# Mutating a minibinder against a PepSY domain-containing protein

The target is a PepSY domain-containing protein from Gammaproteobacteria, possibly just one domain of it. The site lies mostly on β-strands, where valines and a phenylalanine sit among polar residues, with a loop and helical turns alongside.

Target sequence: MKKLVSAAALCCMLISGGTMAHADHGIISSQQAVAIAVKSVQQMTFKDFGFVVGKLDASWKELEAKQFSVVSIEEGFYIVSAVNSSKAEQVFFKIANNGQVLDVKPVNDF

Starting 65-residue minibinder: QPRLINPGAIMQQINLVRNIVRNNPSVADEGRRIIIELRRAGRDARRVNRAFKKVHELIKKVRAQ

Computed backbone of the complex, before any changes:
């Protein structure tokens, strides 16, 4: 049941290209992957996008960029963590090289 | 070439565990051991993933209390 997390919305990051010096071949940078995760967390406080973590508590809307980290750069995707210290919660984003959010889990077992 | 694990992500996990222990003193020993494991993981993806899983299990434990 995909709602508004459609690939089309996230693929706009790739079409807007030229935001980073070396967005080679339509592949987003790690900085862009973090930016996508920041926006995704905020959107996920409004509704359930179908990921296992479900709708996030409103406290997640207040996360600052420093609470997000690129965990690893994999073949074909980035893993980005987001930590909500006030709730003792964390999520890990699997973000494709084209900017699509593929999965969001409470554990990094990708 | 081994997968590159961002040191910032490891520090983020350490800080999360410290916060959990501060608010849940009953897990202080377990939290301390996890922090040591996180610091020793280095660039070894297997060790990092194992440590991250332990952080997740600690979170589940304190939420169940």
């Amino acid at each position: 049941m995909k709602k508004l997390v459609s690939a089309a919305a996230l693929c706009c990051m790739l079409i807007s290209g030229g935001t980073m010096a070396h967005a080679d071949h339509g592949i987003i940078s790690s900085q862009q992957a973090v930016a996508i995760a920041v926006k995704s967390v905020q959107q996920m406080t409004f509704k359930d996008f179908g990921f296992v973590v479900g709708k996030l508590d409103a406290s997640w809307k207040e996360l600052e960029a420093k609470q997000f980290s690129v965990v690893s750069i994999e073949e074909g995707f980035y893993i980005v963590s987001a930590v909500n210290s006030s709730k003792a919660e964390q999520v890990f984003f699997k973000i494709a090289n084209n900017g699509q959010v593929l999965d969001v889990k409470p554990v990094n077992d990708f | 070439q081994p997968r590159l694990i961002n040191p910032g992500a490891i520090m983020q996990q350490i800080n999360l565990v410290r916060n959990i222990v501060r608010n849940n003193p009953s897990v202080a020993d377990e939290g301390r051991r996890i922090i040591i494991e996180l610091r020793r993981a280095g660039r070894d993806a297997r060790r990092v993933n194992r440590a991250f899983k332990k952080v997740h299990e600690l979170i589940k434990k304190v939420r169940a209390q």

All structures here are predicted, and the outcomes are computed from their interfaces rather than measured. Each variant is compared with the parent sequence, the best design up to that point.

## I59F

Does an aromatic ring suit binder position 59? I59F is predicted to be deleterious. In helix 3, isoleucine rests against target Q90, whereas the variant cannot be placed reliably on the target. The ring may be too bulky.

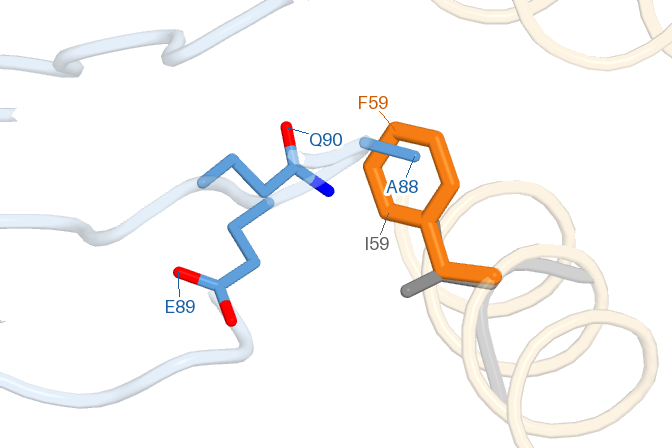
I59F overlaid on the parent's pose near target A88, E89 and Q90, with the old side chain gray, the new one orange and target residues blue. Dashes in these pictures mark polar contacts in a single prediction; the text follows the consensus of the predictions, so the two can differ.

## N19Y

What does tyrosine do in the binder's helix 1? N19Y is predicted to be neutral, so the parent sequence stays. Asparagine hydrogen-bonds to the backbone of target S85, and tyrosine leans on that residue instead, apparently an even trade.

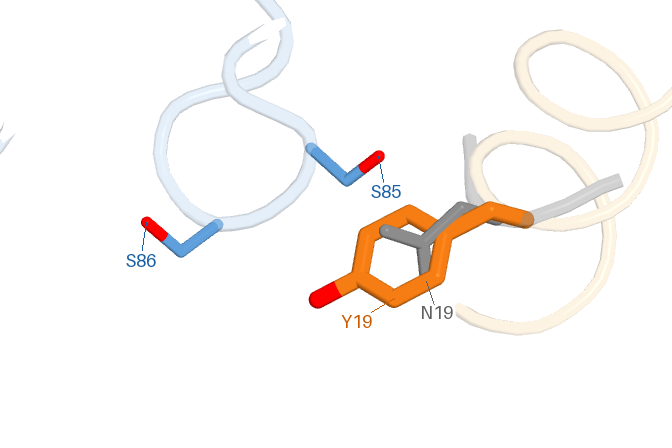
N19Y beside target S85 and S86.

## H56V

Can valine replace histidine in helix 3? H56V is predicted to be deleterious. Binder H56 lies against target P106 and V107 and hydrogen-bonds to the P106 backbone. The variant has no dependable pose, perhaps because valine is too short to reach this loop.

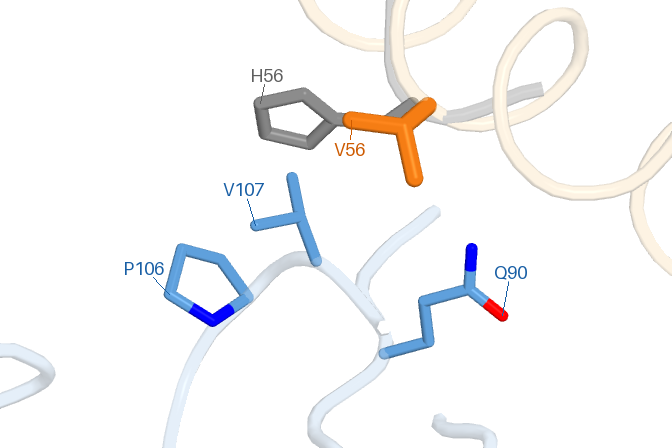
H56V with target Q90, P106 and V107.

## L16F

How does phenylalanine fare in helix 1? L16F is predicted to be strongly beneficial, and this variant becomes the parent sequence. Leucine touches target V83 and Q90; phenylalanine keeps both and extends to A88 and E89. Its broad face probably covers the valine and the nonpolar parts of its neighbors more fully. Elsewhere, binder I5 gains contact with target V71, while binder H56 loses its hydrogen bond.

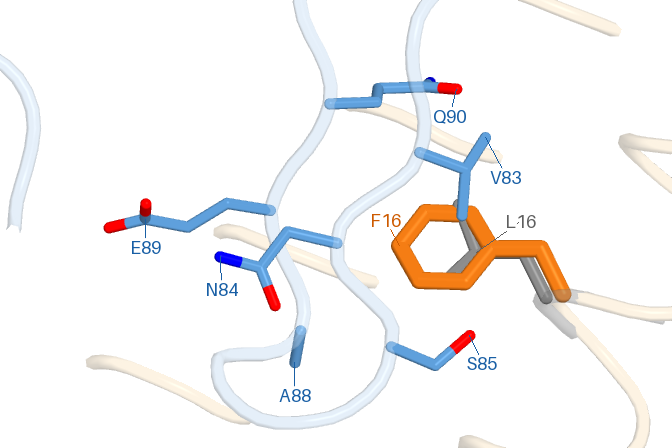
L16F among target V83, A88, E89 and Q90.

## R3M/I5W/F16I

What if the binder's N-terminal loop and helix 1 change together? R3M/I5W/F16I is predicted to be strongly deleterious. In the parent, R3 forms a salt bridge with target E74, I5 meets target V71, and F16 covers the patch around target V83. The variant finds no convincing placement. Lost charge, added loop bulk or the missing ring could each contribute.

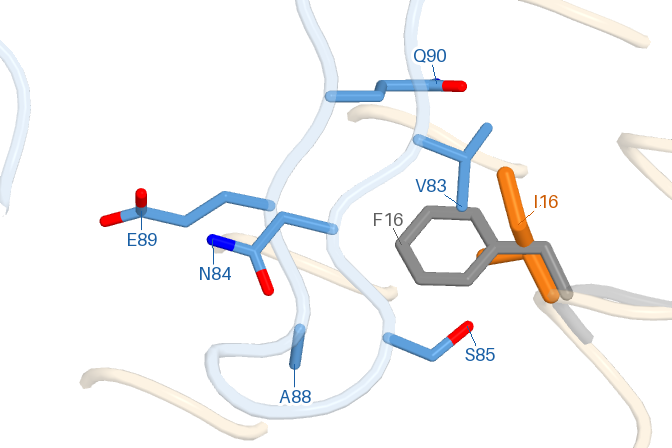
F16I overlaid on the parent's pose, near target V83, A88 and Q90.

## I5A

Is a methyl group enough at binder position 5? I5A is predicted to be strongly deleterious. Isoleucine packs against target V71, which alanine only grazes, suggesting that the loop needs a longer hydrophobic side chain. Binder F52 picks up contact with V71, but binder N49 loses its hydrogen bond to target N108.

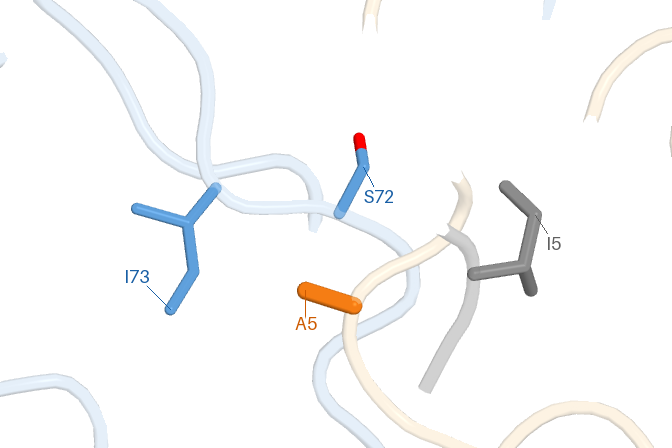
I5A near target S72 and I73, with the parent overlaid on the variant's pose.

## A9E

How about glutamate at binder position 9? The prediction for A9E is strongly deleterious. This helix 1 alanine sits against target V71 while its backbone hydrogen-bonds to target S69. With glutamate, the pose becomes uncertain. So close an approach probably leaves little room for a long, charged side chain.

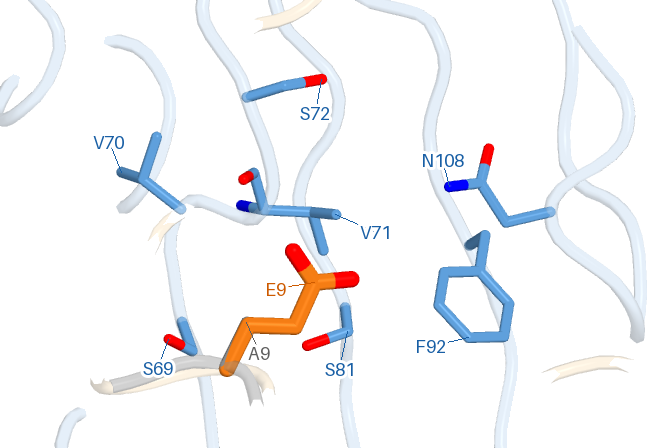
A9E overlaid on the parent's pose, near target S69, V71 and F92.

## N24H/I36A/K53R

What comes of mutating a binder loop, helix 2 and helix 3 at once? N24H/I36A/K53R is predicted to be beneficial, and all three mutations carry forward. Positions 24 and 36 have no lasting contact with the target before or after. K53 brushes target V107, and arginine also brushes D109. Binder H56 regains its hydrogen bond to target P106, which may help, but no single mutation can take the credit.

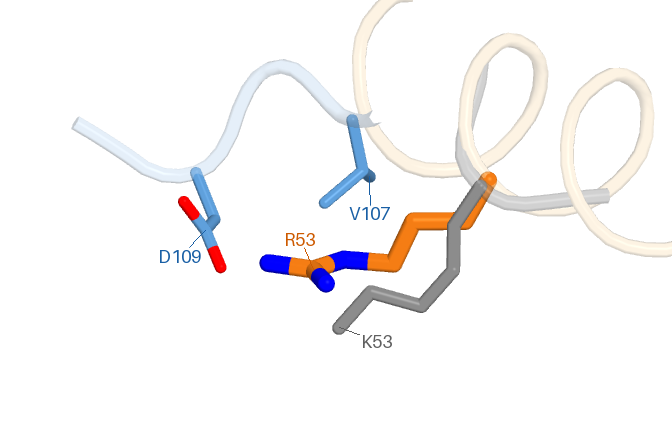
K53R beside target V107 and D109.

## Q12N

Does the length of the amide at binder position 12 matter? Q12N is predicted to be deleterious. From helix 1, glutamine hydrogen-bonds to target S81 and the Q67 backbone and touches V83. Asparagine, one carbon shorter, bonds instead to S69 and the K66 backbone, and binder H56 loses its hydrogen bond. Glutamine's reach seems to suit this surface better.

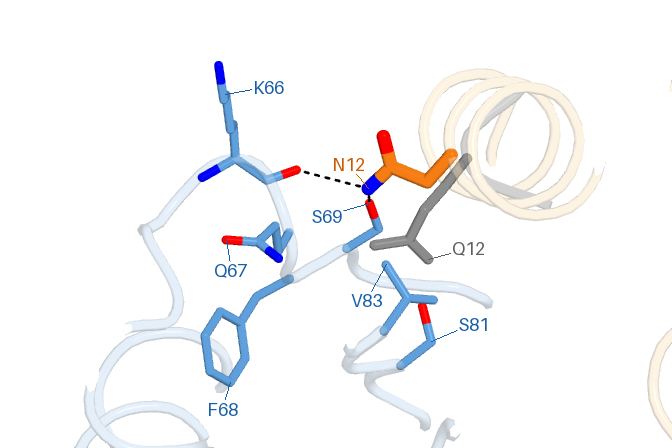
Q12N with target K66, Q67, S69, S81 and V83.

## H56Q

Can glutamine stand in for binder H56? H56Q is predicted to be strongly deleterious. It preserves the packing against target P106 and V107 but lacks the hydrogen bond to the P106 backbone. That bond also disappears with the beneficial L16F, so the shape of the histidine ring may matter too.

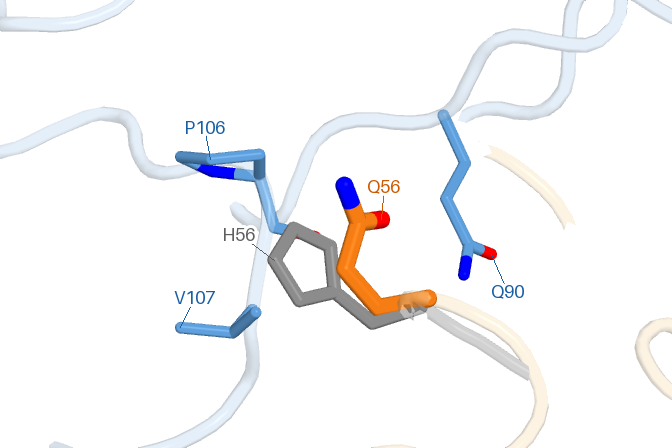
H56Q with target Q90, P106 and V107.

## N6S

What happens with serine in the binder's N-terminal loop? N6S is predicted to be deleterious. Both residues hydrogen-bond to the backbone of target V70 and pair backbone to backbone with V71, but serine gives up the packing against V71. Thinner coverage of that valine may be the cost, although binder H56 also loses its hydrogen bond.

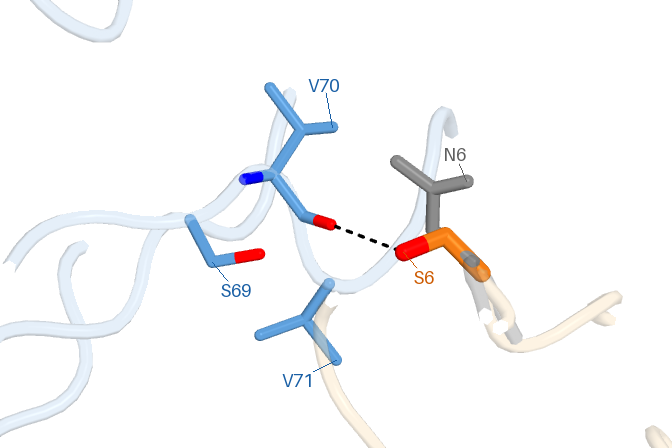
N6S alongside target S69, V70 and V71.

## I20V

Does trimming one carbon from helix 1 make a difference? I20V is predicted to be beneficial and joins the parent sequence. Neither residue holds a steady contact with the target, so the effect is probably indirect. Binder Q12 now packs against target S69, and binder I59 against target A88 and E89, while binder H56 loses its hydrogen bond. The helices may settle a little differently.

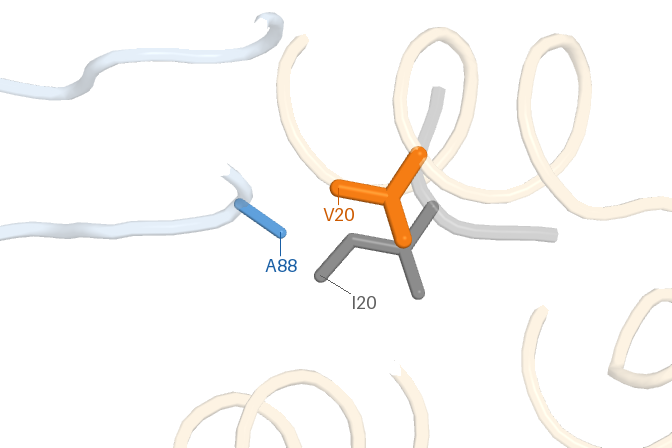
I20V near target A88.

## F52V

Will valine serve at binder position 52? F52V is predicted to be deleterious. Either side chain touches target F92, but farther along helix 3, I59 loses its packing with target E89, and R63 with target A88. The larger ring may help position that helix.

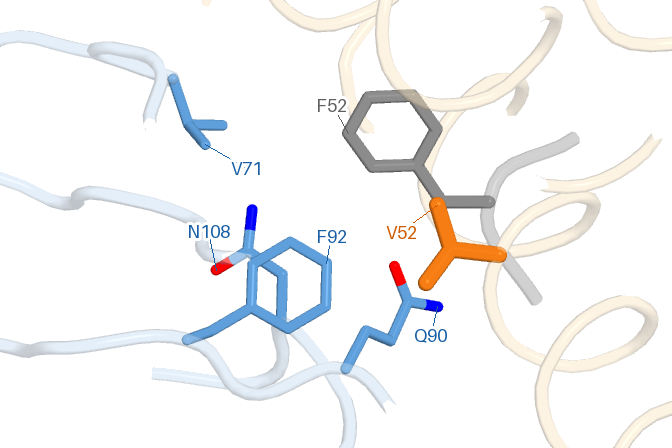
F52V with target V71, Q90, F92 and N108.

## F16W

What about a larger ring at binder position 16? F16W is predicted to be strongly deleterious. Phenylalanine nestles among target V83, S85, A88, E89 and Q90, whereas the tryptophan variant has no reliable pose. Its fused rings probably exceed the available space.

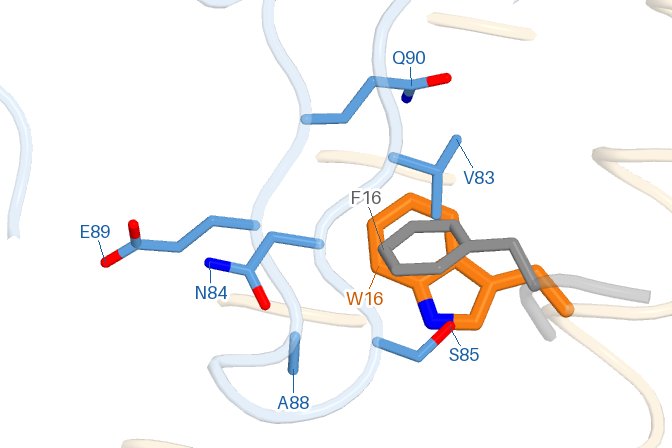
F16W overlaid on the parent's pose, among target V83, S85, A88, E89 and Q90.

## A9I/Q12D/F16V

How does helix 1 respond to three mutations along one face? A9I/Q12D/F16V is predicted to be strongly deleterious. In the parent, A9 meets target S69 and V71, Q12 bonds to target Q67 and S81, and F16 covers target V83. No trustworthy pose remains. Crowding at 9, a shorter, charged residue at 12 and lost coverage at 16 are all plausible causes.

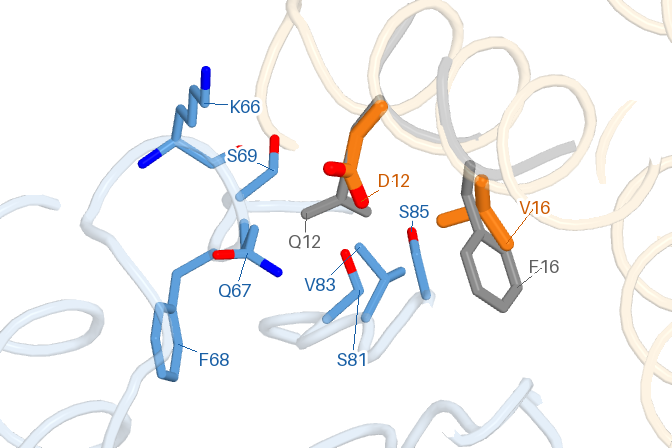
Q12D and F16V overlaid on the parent's pose, near target Q67, S69, S81 and V83.

## A9L/M11E/F16L

And two leucines with a glutamate in the same helix? For A9L/M11E/F16L, the prediction is strongly deleterious. Binder M11 has no stable target contact, but A9 and F16 pack against target V71 and V83 respectively, and the variant's placement is uncertain. Returning to leucine at 16 likely undoes the earlier gain, and leucine at 9 may crowd the strand, though these effects cannot be separated.

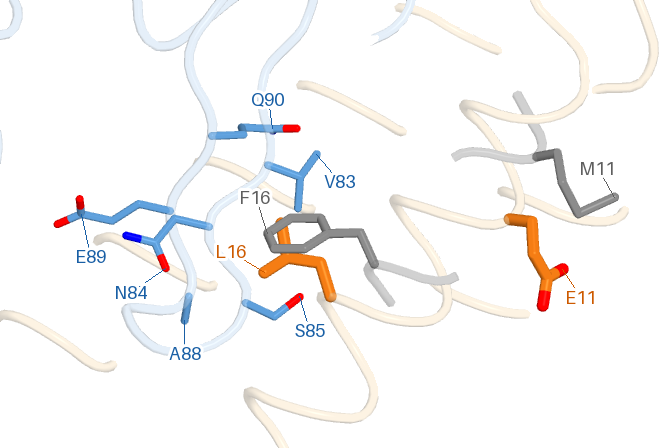
F16L and M11E with target V83, S85, A88 and Q90.

## What this target wants from a binder

The best design carries L16F/I20V/N24H/I36A/K53R. Together these mutations are predicted to be strongly beneficial relative to the start, and the interface is modelled with confidence.

Final sequence: QPRLINPGAIMQQINFVRNVVRNHPSVADEGRRIIAELRRAGRDARRVNRAFRKVHELIKKVRAQ

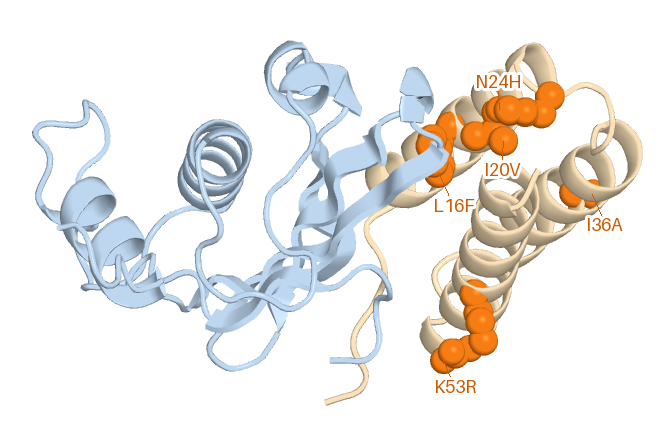
The final complex, with the target pale blue, the binder pale orange and side chains that differ from the start as orange spheres.

The predictions favor a binder whose helix 1 fits closely against the target's strands. That means a small alanine at 9 beside target V71, a glutamine at 12 long enough to reach target Q67 and S81, and a phenylalanine at 16 over target V83 and its neighbors. In the preceding loop, they favor I5 and N6, both large enough to pack against target V71.

In helix 3, the preferred residues are phenylalanine at 52 against target F92, histidine at 56 against target P106 and V107, and isoleucine at 59 against target A88 and E89. Binder position 19 accepts either asparagine or tyrosine, and positions outside the interface, such as 20, can also improve predicted binding.

The predictions argue against glutamate at binder position 9, tryptophan at 16, phenylalanine at 59, valine or glutamine at 56, and smaller side chains at 5, 6, 12 and 52. Fit appears to matter more than bulk alone: at position 16, phenylalanine outranks both the smaller leucine and the larger tryptophan.